# Side-chain swaps in a minibinder against an RNase III domain-containing protein

The target is an RNase III domain-containing protein from Bacillota.

Target sequence: MDNEKIRLKMTELQEKIGYQFSDINWLSAAMKSEKIEVRNVGKNHKEYTNEGLATVGDAVLKAVISDFLYKGGVTRKGEITTRKSELENNKSFRKIMTDKKLIEYAYNNEYFQSDNPPKHKQVVNKKHDPYIEAIVGAVYYDAGFDKTKKWIIEWLLPLLEKYRLNN

Starting binder sequence: SLFDDMTPGNRALFNRSFGRFLERFMASMEALGPVSAEEQHRRMEESLGRFLDRFAAKLARRRARGDDSPNDDD

The two are predicted to dock like this:
């Protein structure tokens, strides 16, 4: 994959998500989805290369949403859990990716999704959407918690509200 | 809100503590090996909840002592 093409694509993407990276390589890592063998323990197990960032983003997003709900008057633990799950879920993430056309920036070692690769080489997100949470993780490593919280509240949360579950 | 009433020192402490939490969580998941997305989310929910509870307790103790330093006296 041509590194300059990746850089140009990520520069476009950061404008779409309203966050300017100090190190754009974090965004490249979030959008790269390559299936690799992780360990050799009796069975071949594969993970996508951006799942680590998605795990970080999951934690950041959960903390931010929980605080946002509490500050807004939702103080009962059970209600916070329910309201949070309506906002952060794979259906809502997938709608953001498709409606904002962010999936077009997903890539692997050979293709961007926008290149219409052969079916067996496509960047797959059919089962869940790691990209929203991976982007959150990328912003976190680039800017730290406080700036990531500000970006989530200003850009991501309105989209999560737009596509929340229960309709 | 946890974040709105913190002094700069306590905020810096949170940011470092949260970073350490993430490192520990990632290490525990790597040691566990592949799990379903549902199980990973459940484990994150539990671990993050414990971290936030412990940090809130630490913050309360620091406020009772008048400790606004950015460090936990390592």
């Amino acid at each position: 994959m041509d590194n300059e093409k990746i850089r140009l694509k990520m520069t476009e993407l950061q404008e779409k998500i309203g966050y300017q990276f100090s190190d754009i390589n974090w965004l490249s890592a979030a959008m790269k989805s390559e299936k690799i063998e992780v360990r050799n323990v009796g069975k071949n197990h594969k993970e996508y290369t951006n799942e680590g960032l998605a795990t970080v983003g999951d934690a950041v997003l959960k903390a931010v949403i929980s605080d946002f709900l509490y500050k807004g008057g939702v103080t009962r633990k059970g209600e916070i859990t329910t309201r949070k799950s309506e906002l952060e879920n794979n259906k809502s993430f997938r709608k953001i990716m498709t409606d904002k056309k962010l999936i077009e920036y997903a890539y692997n070692n050979e293709y961007f999704q926008s290149d219409n690769p052969p079916k067996h080489k496509q960047v797959v997100n059919k089962k869940h959407d790691p990209y929203i949470e991976a982007i959150v993780g990328a912003v976190y490593y680039d800017a730290g918690f406080d700036k990531t919280k500000k970006w989530i509240i200003e850009w991501l949360l309105p989209l999560l509200e737009k596509y929340r579950l229960n309709n | 809100s946890l974040f709105d009433d913190m002094t700069p020192g306590n905020r810096a402490l949170f940011n470092r503590s949260f970073g350490r939490f993430l490192e520990r969580f990632m290490a525990s998941m790597e040691a566990l090996g592949p799990v379903s997305a549902e199980e990973q989310h459940r484990r994150m929910e539990e671990s993050l909840g414990r971290f936030l509870d412990r940090f809130a307790a630490k913050l309360a103790r620091r406020r009772a002592r008048g400790d606004d330093s950015p460090n936990d006296d390592d």

All structures and binding effects described here are predicted by computation, and none has been measured.

## Round 1: Arg11Met

Arg11Met, in the binder's first helix, is expected to help. Arginine forms a salt bridge with target Asp146, whereas methionine only rests against it, so that charge pair appears dispensable. Elsewhere, binder Glu30 gains a backbone hydrogen bond to target Asn40, and binder Asp4 stops packing against target Lys71. These shifts do not clearly explain the gain. The swap is carried forward.

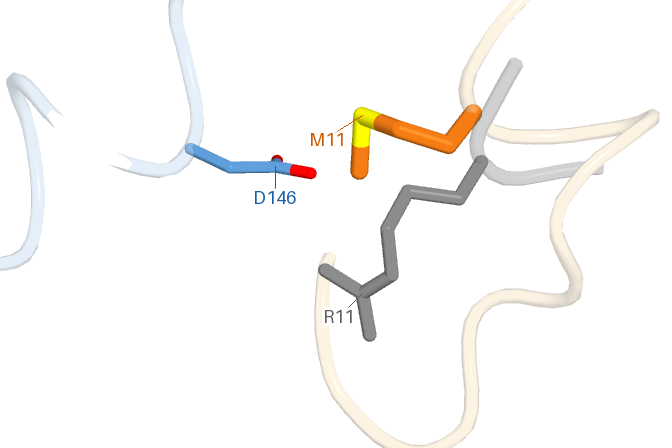
Arg11Met beside target Asp146, with the old side chain gray, the new one orange and the target residue blue. Each close-up shows one of several predicted models, with close polar atoms joined by dashes; the text counts only contacts that most of the models share.

## Round 2: Phe25Trp

With Phe25Trp, predicted affinity falls sharply. The first-helix phenylalanine lies against target Thr55, but the variant cannot be placed reliably on the target. The larger indole ring may not fit, and Phe25 stays.

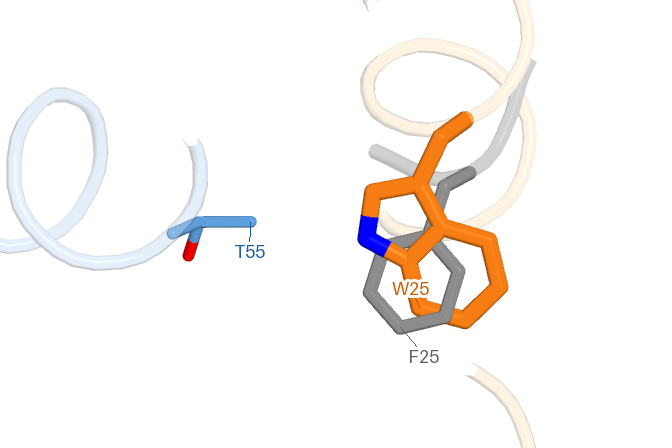
Phe25Trp with target Thr55.

## Round 3: Phe3Val

Phe3Val, in the binder's opening loop, is expected to hurt badly. Phenylalanine touches target Asp67, Phe145 and Lys149, a spread that short, branched valine probably cannot cover. No dependable bound structure emerges, and the swap is dropped.

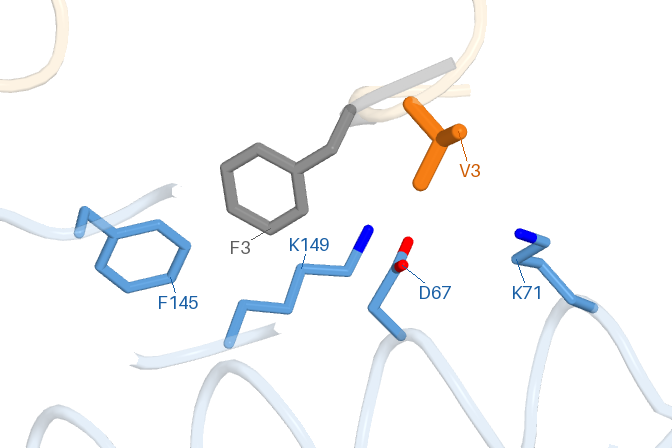
Phe3Val overlaid on the earlier design's pose, with target Asp67, Lys71, Phe145 and Lys149.

## Round 4: Glu45His

Predicted affinity falls steeply with Glu45His in the second helix. Glutamate leans on target Lys62 and forms a salt bridge with target Lys84, while histidine only grazes them. Binder His41 also loses its hydrogen bond to target Asp58. A mostly neutral ring seems a poor substitute for an acid beside these lysines, so Glu45 remains.

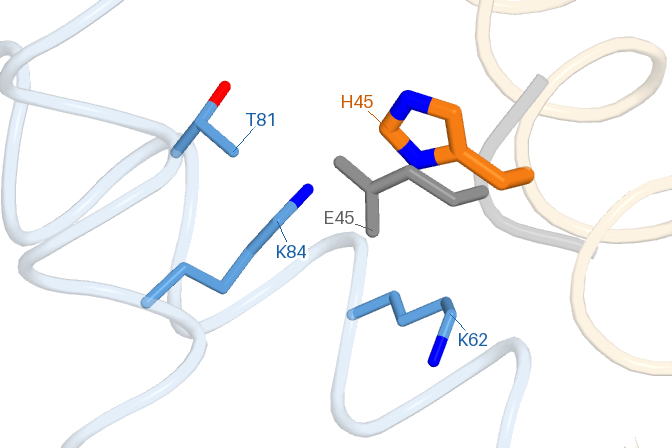
Glu45His with target Lys62, Thr81 and Lys84.

## Round 5: Phe14Leu/Pro34Met

Together, Phe14Leu/Pro34Met are expected to hurt greatly. Binder Phe14 meets target Phe145, and binder Pro34, in the loop between the helices, meets target His45. After the swaps, the binder's placement is uncertain. Losing an aromatic contact or loosening the loop could be responsible, but the effects cannot be separated. Neither swap is kept.

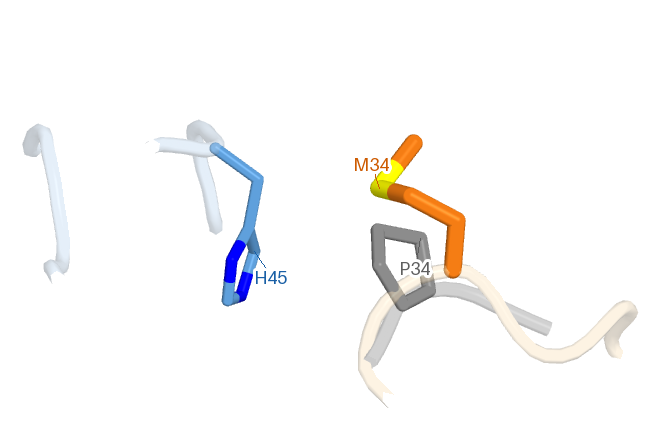
Pro34Met overlaid on the earlier design's pose, with target His45.

## Round 6: Asn15Glu

With Asn15Glu in the first helix, predicted affinity rises. Asparagine hardly reaches target Tyr140 and Phe145. Glutamate packs against Phe145 and hydrogen-bonds to the target backbone at Phe145 and Asp146, probably because its extra length brings acceptor oxygens within range. Binder Asp4 also settles back against target Lys71. Glu15 joins Met11 in the best design so far.

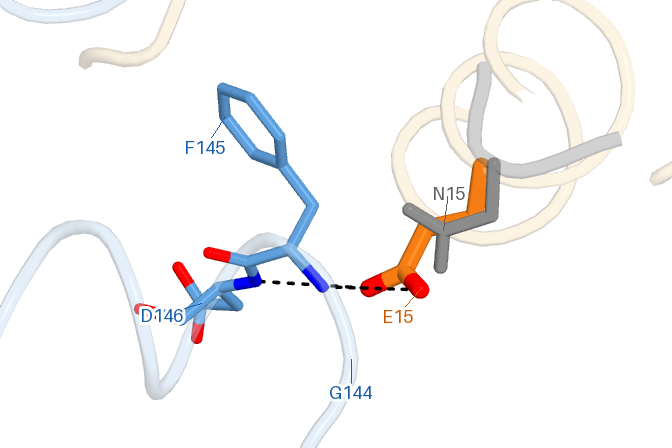
Asn15Glu with target Gly144, Phe145 and Asp146.

## Round 7: Phe3Asn

Phe3Asn brings a large fall in predicted affinity. Asparagine touches target Lys71 but gives up the ring's contacts with target Asp67, Phe145 and Lys149. Binder Ser1 loses its hydrogen bond to Asp67, and both it and binder Asp4 stop packing against Lys71, suggesting that the ring anchors the whole loop. Although binder Met26 gains contact with target Thr55, the swap is discarded.

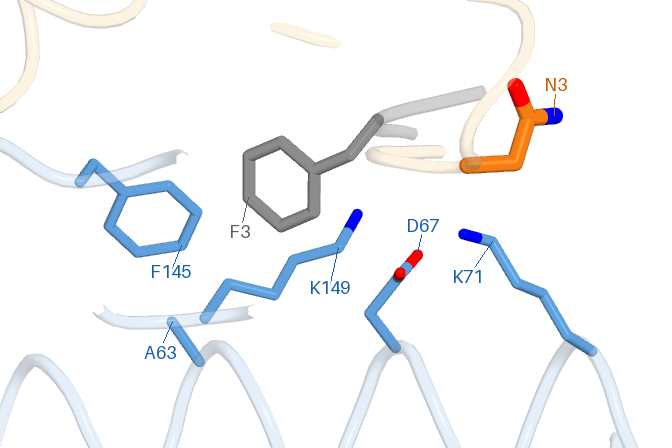
Phe3Asn with target Ala63, Asp67, Lys71, Phe145 and Lys149.

## Round 8: Leu22Val

Leu22Val leaves predicted affinity about the same. The smaller side chain on the first helix still touches target Val56 but no longer reaches target Tyr140, while binder Met26 picks up target Gly52. The lost contact may be minor, or the new one may offset it. The best design so far keeps leucine.

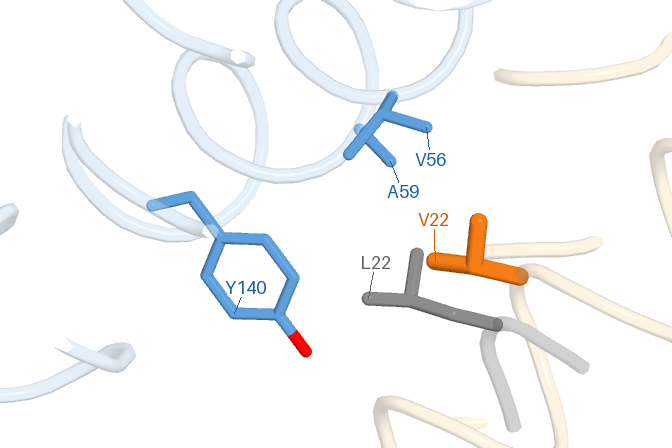
Leu22Val with target Val56, Ala59 and Tyr140.

## Round 9: Met44Phe

In the second helix, Met44Phe is expected to hurt severely. Methionine fits against target Ala59 and Lys62, whereas the variant has no trustworthy modelled position. A rigid ring probably cannot follow this surface as a flexible chain does. Met44 is retained.

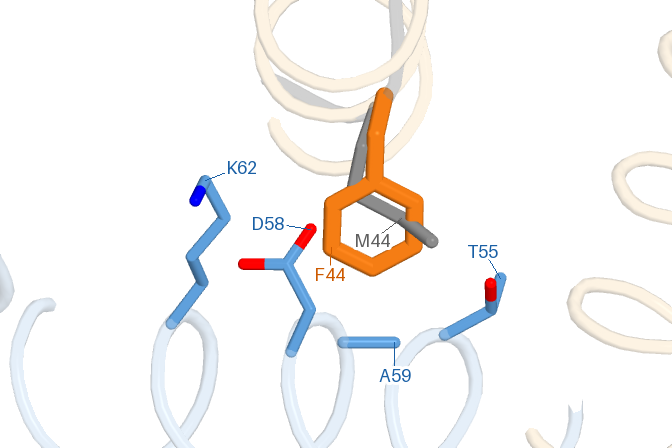
Met44Phe overlaid on the earlier design's pose, with target Thr55, Asp58, Ala59 and Lys62.

## Round 10: Phe3Tyr

Predicted affinity falls a long way with Phe3Tyr. Tyrosine adds only a hydroxyl to the ring that meets target Asp67, Phe145 and Lys149, yet how the binder sits becomes unclear. The site may lack room or a hydrogen-bond partner for that group. Phenylalanine stays.

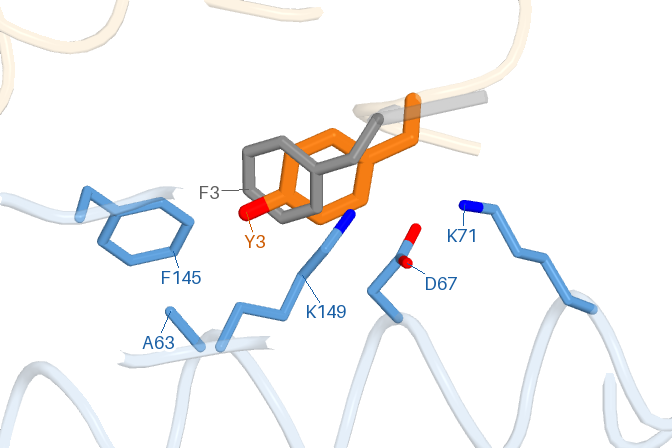
Phe3Tyr with target Ala63, Asp67, Lys71, Phe145 and Lys149.

## Round 11: Phe14Tyr

Phe14Tyr is expected to hurt a great deal. Either ring lies against target Phe145, and binder Met26 even gains contact with target Thr55, so the contacts do not explain the result. One possibility is the cost of partly burying a hydroxyl. The swap is set aside.

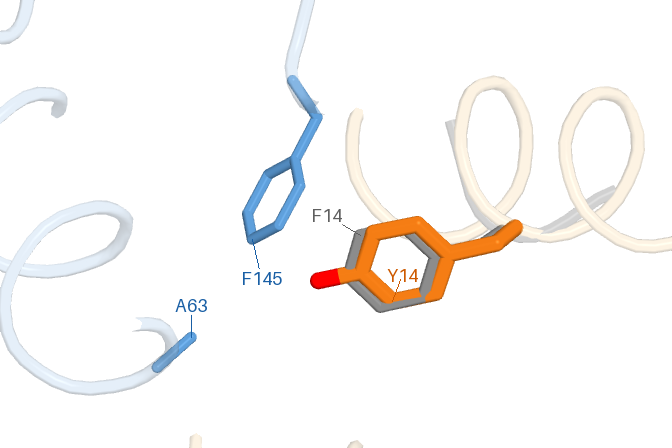
Phe14Tyr with target Ala63 and Phe145.

## Round 12: Asn71Asp

Asn71Asp makes little difference to predicted affinity. The position lies in the binder's tail, where neither side chain holds a lasting contact with the target. Binder His41 loses its hydrogen bond to target Asp58 at no evident cost. The best design so far is unchanged.

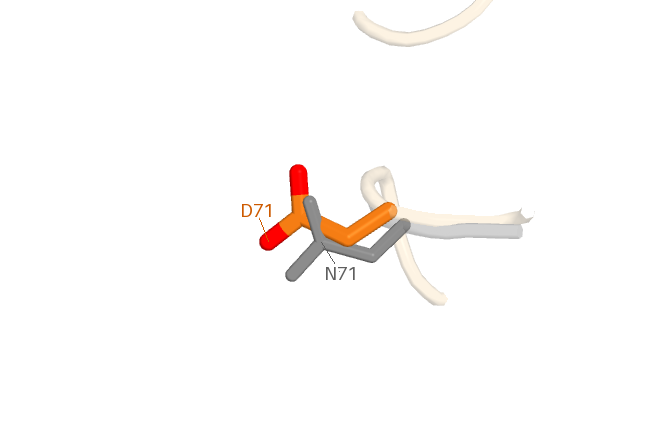
Asn71Asp, with no target residue near enough to draw.

## Round 13: Asp4Asn

With Asp4Asn in the opening loop, predicted affinity falls. Aspartate packs against target Lys71 and forms a salt bridge with it, while asparagine makes no stable target contact. Because the two are so alike in size, the lost charge is the likely cause. Asp4 remains.

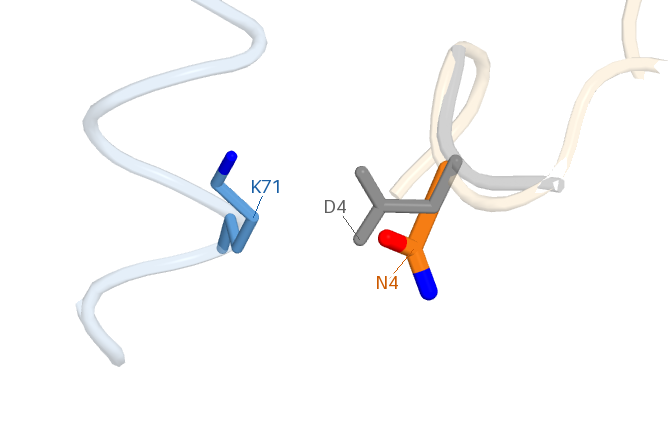
Asp4Asn with target Lys71.

## Round 14: Glu30Thr/Leu52Trp

The pair Glu30Thr/Leu52Trp is expected to hurt badly. In the first helix, Glu30 only brushes target Asn40, while threonine makes a backbone hydrogen bond to it. In the second, Leu52 touches target Ala63, and tryptophan reaches target Asp67 as well. Added contacts do not account for the loss. Tryptophan's bulk or threonine's weaker preference for helices might, but neither is tested alone, and both are dropped.

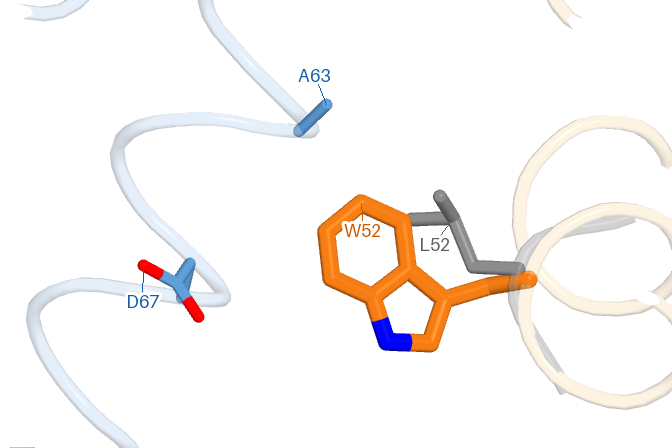
Leu52Trp with target Ala63 and Asp67.

## Round 15: Met44His/Leu48Gln

Met44His/Leu48Gln makes predicted affinity fall sharply. Both original second-helix residues rest on target Ala59 and Lys62, and Leu48 also covers target Ala63. The variant yields no reliable complex. Polar groups probably suit this largely nonpolar patch poorly, though either swap could dominate. Neither is carried forward.

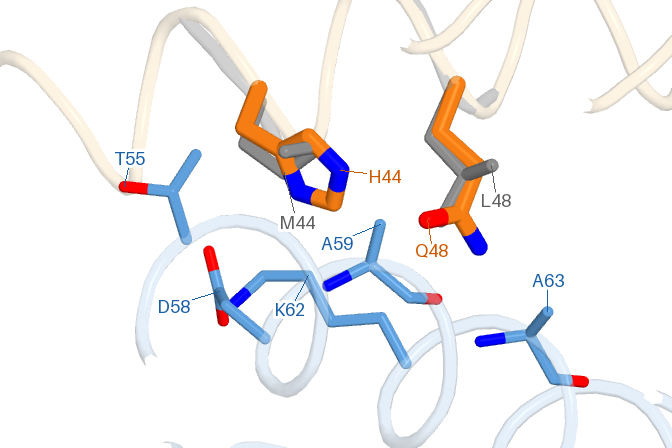
Met44His/Leu48Gln overlaid on the earlier design's pose, with target Thr55, Asp58, Ala59, Lys62 and Ala63.

## Round 16: Leu48Trp

Leu48Trp is expected to hurt greatly. Leucine nestles against target Ala59, Lys62 and Ala63, but with tryptophan the bound arrangement is in doubt. Small alanines let helices approach closely, and a bulky ring may push them apart. Leu48 stays.

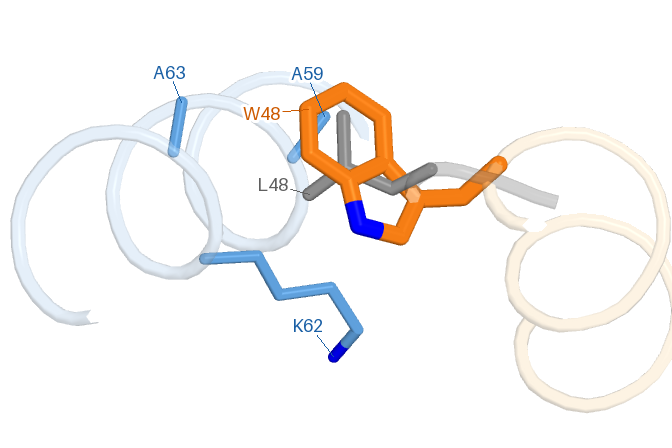
Leu48Trp with target Ala59, Lys62 and Ala63.

## Round 17: Asn10Glu/His41Ser

Predicted affinity rises with Asn10Glu/His41Ser. Position 10, in the first helix, has no persistent target contact before or after. In the second helix, His41 packs against and hydrogen-bonds to target Asp58, whereas the smaller serine bonds to target Lys62.

Binder Phe3 gains contact with target Ala63, and binder Asp4 gains a salt bridge to target Lys149 while nearing the like-charged target Asp67. In exchange, binder Glu15 loses its bond to the backbone of target Asp146, and binder Phe18 and Leu22 lose touch with target Phe145 and Tyr140, respectively. The binder may be settling differently, but neither swap can be credited alone. Both are kept.

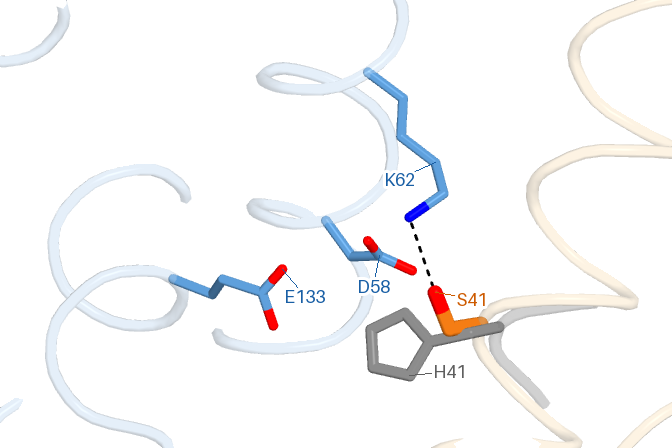
His41Ser with target Asp58, Lys62 and Glu133.

## The resulting design

The best design overall carries Asn10Glu/Arg11Met/Asn15Glu/His41Ser. Its predicted affinity is far above that of the start, and its interface is modelled with confidence.

Final binder sequence: SLFDDMTPGEMALFERSFGRFLERFMASMEALGPVSAEEQSRRMEESLGRFLDRFAAKLARRRARGDDSPNDDD

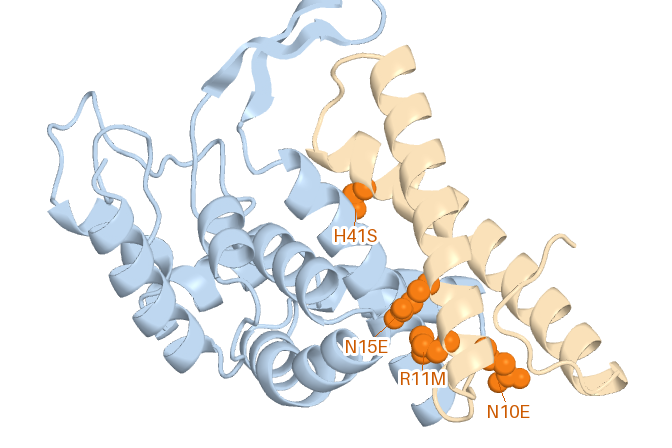
The whole final complex, with the target pale blue, the binder pale orange and side chains that differ from the start as orange spheres.

## What this target wants from a binder

The predictions favor a closely fitted hydrophobic face along the target helix from Thr55 to Ala63. Binder Met44 and Leu48 appear to need nonpolar side chains of moderate size, and position 25 prefers phenylalanine to tryptophan. Binder Phe18, Met26 and Leu52 also line this face but are not tested individually, while position 22 accepts leucine or valine. Near target Phe145, phenylalanine is favored at binder positions 3 and 14, where even tyrosine fares poorly.

Around this core, the predictions favor acids with specific partners: binder Asp4 beside target Lys71 and Lys149, binder Glu45 beside target Lys84, and binder Glu15 reaching the target backbone at Phe145. Methionine is preferred to arginine at binder position 11, and Glu10 and Ser41 are supported as a pair.

The changes to avoid are those expected to hurt: putting bulkier rings in the core, making its nonpolar residues polar, shrinking binder Phe3, and removing the negative charges that face the target's lysines.